# Side-chain changes in a nanobody designed against a DUF6504 protein

Target, a DUF6504 domain-containing protein from a Microbacteriaceae bacterium: MGRIDEAVAVLVDHEGAPTLFRWREKDYQVSSRPVRWFARAEWWAGERAHRGIGSGVLEVEMWRFLATADGSKTSFELLHNSAANSWKLLRRFE

Starting nanobody: QVQLVETGGGLVQAGGSLRLSCAASGNTFSIDLVGWFRQAPGKQRELVAAILGRGTAQYADSVKGRFTISRDNTKGSVYLQMNSLKPEDTAVYYCAAASGGIGRGRAAYWGRGTQVTVSS

Computed backbone of the complex, before any changes:
Amino acid sequence: MGRIDEAVAVLVDHEGAPTLFRWREKDYQVSSRPVRWFARAEWWAGERAHRGIGSGVLEVEMWRFLATADGSKTSFELLHNSAANSWKLLRRFE
Amino acid sequence: QVQLVETGGGLVQAGGSLRLSCAASGNTFSIDLVGWFRQAPGKQRELVAAILGRGTAQYADSVKGRFTISRDNTKGSVYLQMNSLKPEDTAVYYCAAASGGIGRGRAAYWGRGTQVTVSS
Repeated sequence: MGRIDEAVAVLVDHEGAPTLFRWREKDYQVSSRPVRWFARAEWWAGERAHRGIGSGVLEVEMWRFLATADGSKTSFELLHNSAANSWKLLRRFE
Repeated sequence: QVQLVETGGGLVQAGGSLRLSCAASGNTFSIDLVGWFRQAPGKQRELVAAILGRGTAQYADSVKGRFTISRDNTKGSVYLQMNSLKPEDTAVYYCAAASGGIGRGRAAYWGRGTQVTVSS
């Protein structure tokens, strides 16, 4: 299962959950209830060095959901950097 | 840097129509997601509609069937066609854009807004 690390544009609802995103020129519509969890920031140690304000835990917000493009349904994992409001696609499951 | 300019607002009677335009200028290559938001006095800014680069759109429930968002990628413009307008649609309408996240009142770029007033 290969790792992806590509920036994506994401629309979120009132609760911050993804509803639409775009990756590699395809528009994906979220088709399941997204699940959120927090992961430890060791995978992103370089960003932690640049964001070392405060003493709190450096956790990144993770999301998993099914999304549909061109009639095909695929499971995705996205990372959300809340401070920068930026999103990355980390994994695709077929 | 991206600049967004909204046009097309104004006063219209209930049941009428308006078409809003959002023109983007500057470094627009990174703009994959554009949205229209609105804010009535004393209320929070809320999403009205959003569109991705291939034209996939999402709408707030309150405007579904009445409003249509579209984009012209050649011109870098996004439009909001507003039909069957109601007094509760009265608000300042803002264009917003990002290469990252949009929603919960956040976007990388915002226009200055255009007033829409729907009279009964």

The site spans target strands carrying Ala9–Val12, Thr19–Arg22, Asp27 and Asn85, with their neighboring loops. The nanobody's CDR3 pairs with the target backbone at Val10, Val12 and Asn85, CDR2 gathers around Asp27, and CDR1 meets Val10, Leu11 and Arg22.

All structures and binding effects described here are computed, not measured. Numbering runs sequentially along each chain and follows no antibody scheme. Every change is in the nanobody, and each variant is built on and compared with the incumbent, the best design so far.

## Variant 1

Leu33→Phe/Arg54→Phe/Gly101→Met scores far below the starting design and yields no reliable complex. In the incumbent, Leu33 rests on target Val10 and Leu11, Arg54 contacts target Glu25 and Asp27, and the Gly101 backbone hydrogen-bonds to target Asn85. The loss cannot be assigned to any one change.

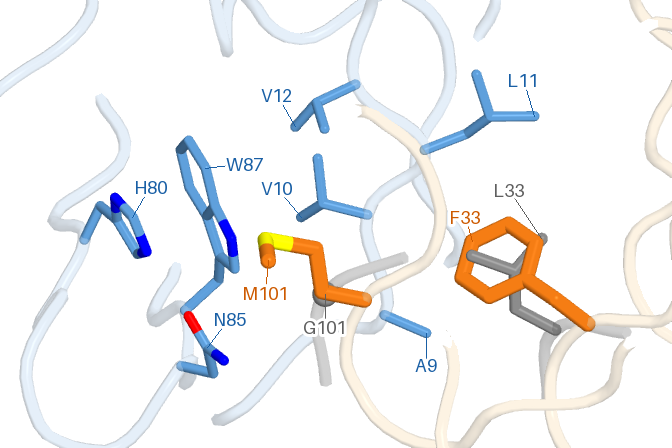
Gly101→Met and Leu33→Phe near target Val10, Leu11 and Asn85, with old side chains gray, new ones orange and target residues blue. These views use one predicted model apiece and draw its polar contacts as dashes; the text counts only contacts that most of the models share.

## Variant 2

Arg106→Val is predicted to bind far worse. Valine still touches target Asn85 but cannot replace arginine's hydrogen bonds to the backbone of target Ser82 and Ala83, which probably anchor CDR3. Some CDR2 contacts with target Asp27 also disappear.

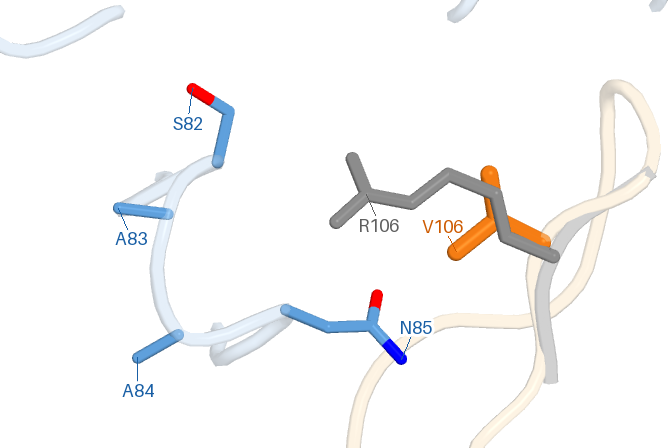
Arg106→Val beside target Ser82, Ala83, Ala84 and Asn85.

## Variant 3

Thr56→Tyr/Ile102→Val/Gly103→Phe ranks far lower, with no dependable binding geometry. Thr56 normally hydrogen-bonds to target Asp27, Ile102 covers target Leu11, and Gly103 only grazes target Val12. Either new ring could crowd the interface, but their effects are not separated.

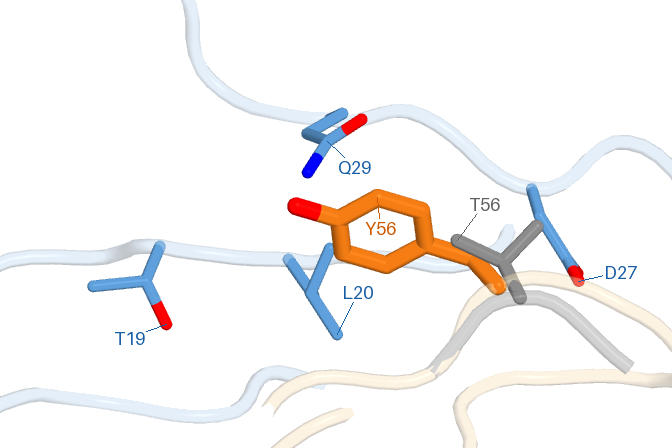
Thr56→Tyr, overlaid on the earlier design's pose, near target Leu20, Asp27 and Gln29.

## Variant 4

With Gly101→Thr/Arg104→Gln, the modelled interface deteriorates sharply and its arrangement becomes uncertain. Arg104 normally lies along the target's His14–Gly16 loop and hydrogen-bonds to the His14 backbone. The shorter glutamine may not reach as well, or threonine may disturb the backbone pairing with target Asn85.

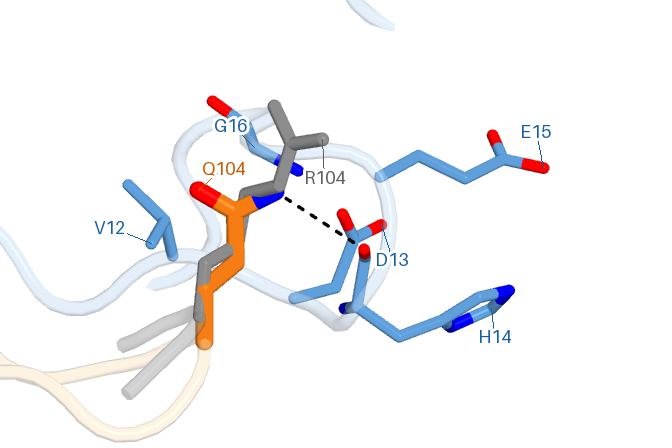
Arg104→Gln beside target His14, Glu15 and Gly16.

## Variant 5

Thr56→Lys/Gln58→Asn/Gly100→Met scores far below the incumbent and cannot be placed with confidence. The changes affect Thr56's hold on target Asp27, Gln58's hydrogen bond to target Thr19, and Gly100's backbone pairing with target Val10. This variant alone does not show which matters.

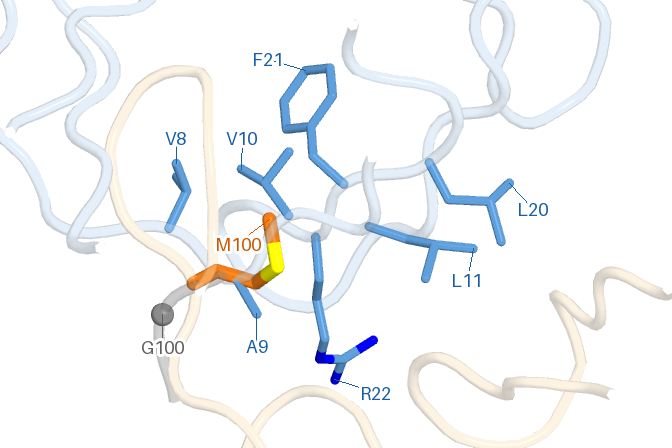
Gly100→Met, overlaid on the earlier design's pose, near target Ala9, Val10 and Leu11.

## Variant 6

Gly100→Met by itself also ranks far lower, again without a reliable complex, so it suffices to explain the previous result. Glycine has no side chain and probably lets CDR3 approach target Val10 closely enough for backbone hydrogen bonding.

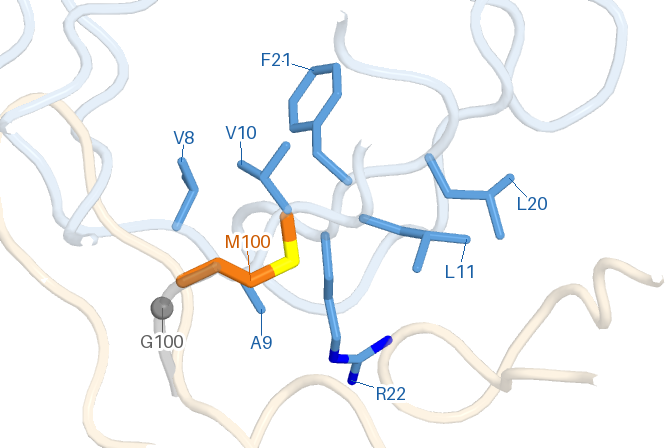
Gly100→Met alone, overlaid on the earlier design's pose, near target Val10, Leu20 and Arg22.

## Variant 7

Gly103→Met is predicted to bind far worse, and no convincing placement emerges. Gly103's faint contact with target Val12 does not explain so large an effect. The loop may need glycine's small size or its unusual range of backbone angles.

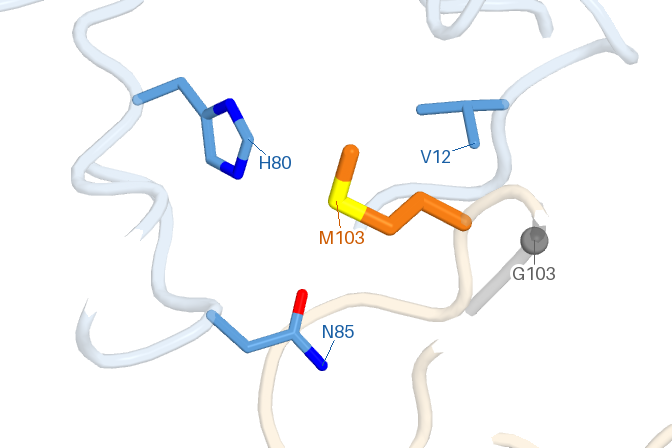
Gly103→Met near target Val12, His80 and Asn85.

## Variant 8

Arg54→Lys scores level with the incumbent, which stays. Lysine keeps the packing against target Glu25 and Asp27 and the backbone hydrogen bond to Asp27. It loses the bond to the Glu25 backbone but avoids a close approach to the like-charged target Arg22, and these effects may cancel.

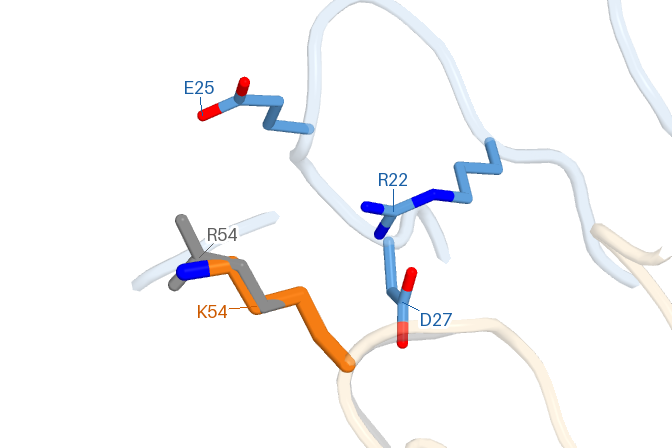
Arg54→Lys among target Arg22, Glu25 and Asp27.

## Variant 9

Gly55→Trp/Ser99→Ile/Gly101→Arg ranks far lower and gives no trustworthy complex. Ser99 only brushes target Val8 and Ala9, whereas the backbones of Gly55 and Gly101 bond to target Asp27 and Asn85, respectively. Added bulk plausibly obstructs these close approaches, though no change is isolated.

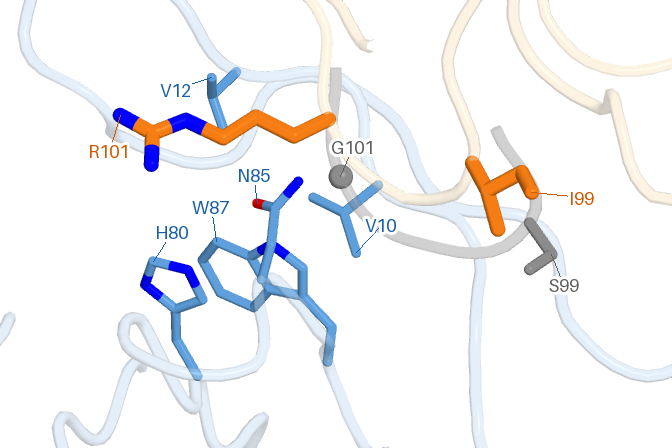
Gly101→Arg and Ser99→Ile near target Val10, Asn85 and Trp87.

## Variant 10

Leu33→Phe is predicted to bind better and becomes the incumbent. The ring keeps leucine's contacts with target Val10 and Leu11 and adds Ala9 and Leu20, probably covering more of this hydrophobic patch. CDR2 adjusts too: Gln58 gains contacts with target Thr19, while Arg54 leaves target Asp27. This change alone therefore does not account for variant 1.

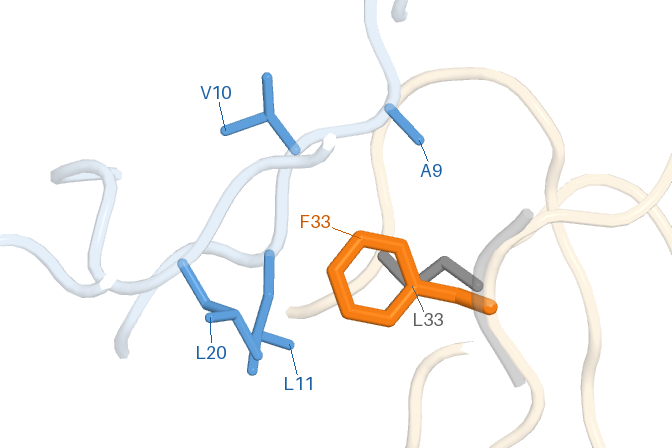
Leu33→Phe against target Ala9, Val10, Leu11 and Leu20.

## Variant 11

With Asp32→Pro/Ile102→Met, the modelled interface improves, and both changes are carried forward. Pro32 keeps contact with target Ala9 but gives up the salt bridge to target Arg22, which thus appears dispensable. Met102, like isoleucine, covers target Leu11 and pairs with the backbone of Val10 and Val12. The contacts do not explain the gain; proline may stiffen CDR1, or methionine may fit more snugly.

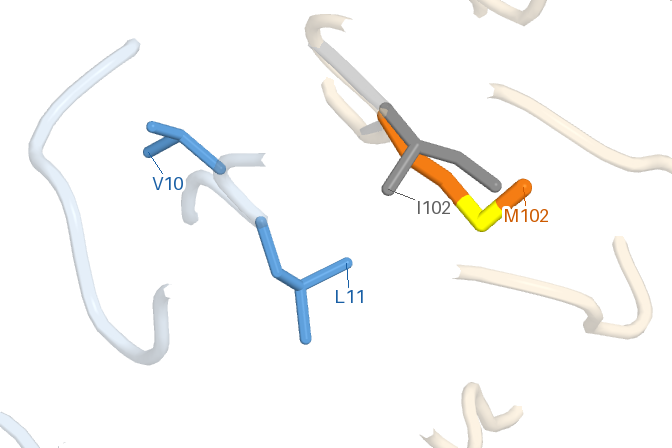
Ile102→Met beside target Val10 and Leu11.

## Variant 12

Arg54→Gly scores below the incumbent. The hydrogen bond to the target Glu25 backbone disappears, while the backbones of Gly54, Gly55 and Thr56 gain bonds to target Asp27. Thr56 also leaves target Gln29, and Gln58 loses contacts with target Thr19. With Phe33 and Met102 present, the exchange appears unfavorable.

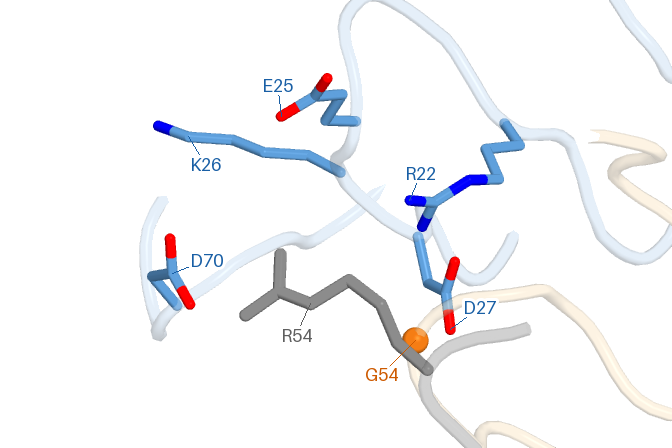
Arg54→Gly near target Arg22, Glu25 and Asp27.

## Variant 13

Leu52→Phe ranks far lower. The ring retains leucine's contacts with target Leu20, Arg22 and Asp27 and adds Phe21. However, Phe33 loses target Leu20, Thr56 loses target Gln29, and Gln58 loses its bond to the target Thr19 backbone. The larger side chain seems to displace its neighbors.

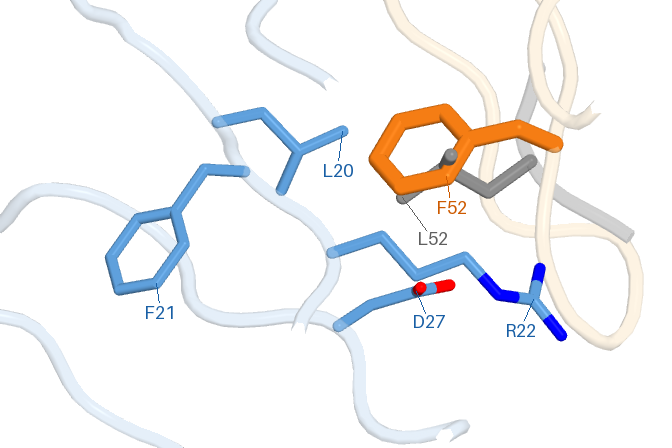
Leu52→Phe against target Leu20, Phe21, Arg22 and Asp27.

## Variant 14

Arg54→Gly/Thr56→Val/Met102→Leu is predicted to bind worse. As in variant 12, the CDR2 backbone gains bonds to target Asp27 while Gln58 loses contacts with target Thr19. Valine also lacks the hydroxyl through which Thr56 bonds to Asp27. Leu102 reproduces methionine's contacts.

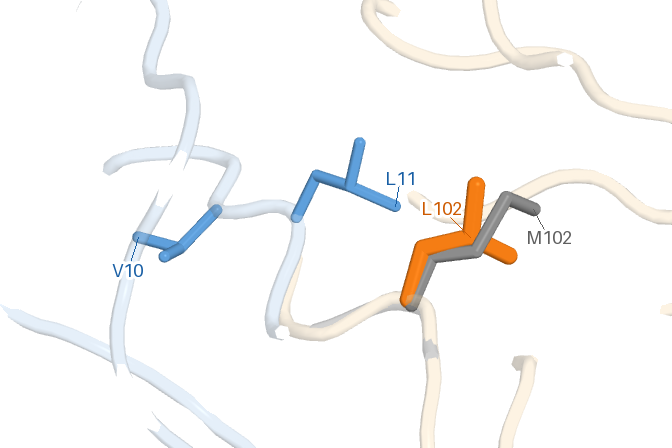
Met102→Leu beside target Val10 and Leu11.

## Variant 15

Phe33→Leu/Arg54→Gly/Met102→Leu scores above the incumbent and replaces it. Leu33 gives up target Leu20 but holds Ala9, Val10 and Leu11, and Leu102 keeps methionine's contacts. The backbones of residues 54–56 bond to target Asp27, and Leu52 trades target Arg22 for Phe21.

Unlike in variants 12 and 14, Gly54 is now paired with Leu33, and Gln58 keeps its contacts with target Thr19. The smaller residue at 33 may let CDR2 settle onto Asp27 at less cost, but only the combination can be credited.

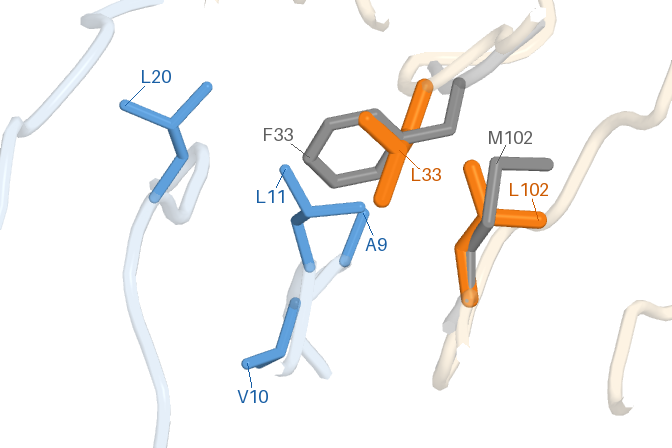
Phe33→Leu and Met102→Leu near target Ala9, Val10, Leu11 and Leu20.

## Variant 16

With Leu33→Tyr/Arg106→Val, the modelled interface deteriorates severely, leaving no credible complex. Valine again cannot bond to the backbone of target Ser82 and Ala83, and it was already costly alone. Tyrosine's hydroxyl may also suit the nonpolar target patch at Ala9–Leu11 poorly.

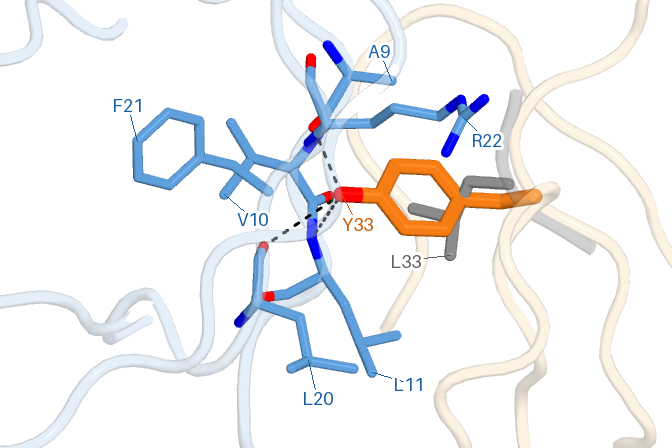
Leu33→Tyr near target Ala9, Val10, Leu11 and Leu20.

## Variant 17

Ala50→Lys/Gly100→Ser/Arg106→Lys ranks far lower, and its placement is unresolved. Lysine at 50 introduces charge where alanine meets target Leu11, serine adds a side chain at the pairing with target Val10, and lysine at 106 offers fewer hydrogen-bond donors than arginine. Any of these could contribute.

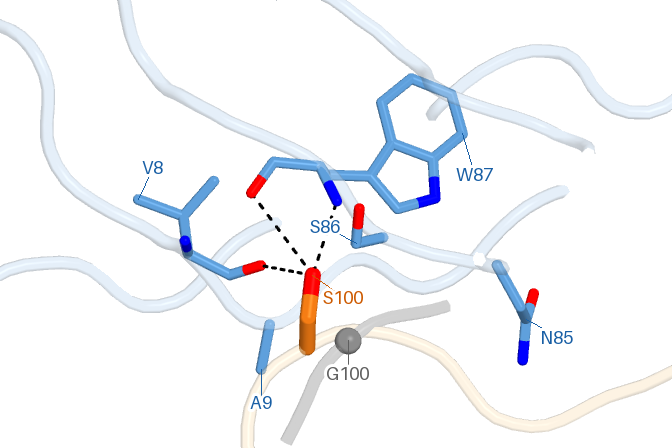
Gly100→Ser near target Val8, Ala9, Asn85 and Trp87.

## The best design and what the target favors

Variant 15 is the best overall: QVQLVETGGGLVQAGGSLRLSCAASGNTFSIPLVGWFRQAPGKQRELVAAILGGGTAQYADSVKGRFTISRDNTKGSVYLQMNSLKPEDTAVYYCAAASGGLGRGRAAYWGRGTQVTVSS

It differs from the start by Asp32→Pro/Arg54→Gly/Ile102→Leu and is predicted to bind far better, with a confidently modelled interface.

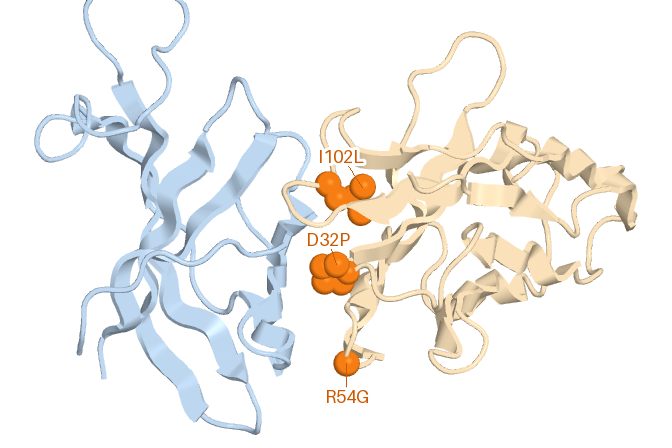
The whole final complex, with the target pale blue, the nanobody pale orange and side chains that differ from the start as orange spheres.

The predictions favor a glycine-rich CDR3 whose backbone, at residues 99–102, pairs with target Ala9, Val10, Val12 and Asn85. Bulk at Gly100 or Gly103 is best avoided. Gly101 is also worth keeping, although it was only changed in combination. Arg106 supplies long-reaching hydrogen bonds to the backbone of target Ser82 and Ala83 that valine cannot, and Arg104 makes a similar contact at target His14, though its value was not isolated.

Around target Leu11, the favored nanobody side chains are nonpolar: a small Ala50, leucine or methionine at 102, and leucine or phenylalanine at 33, depending on the other residues present. Position 52 favors leucine over an aromatic ring, and position 32 accepts proline without a salt bridge to target Arg22.

At the polar edge, the best design retains Gly55 and Thr56 for target Asp27 and Gln58 for target Thr19. Gly54 is favored only alongside Leu33 and Leu102, so these positions are best judged together.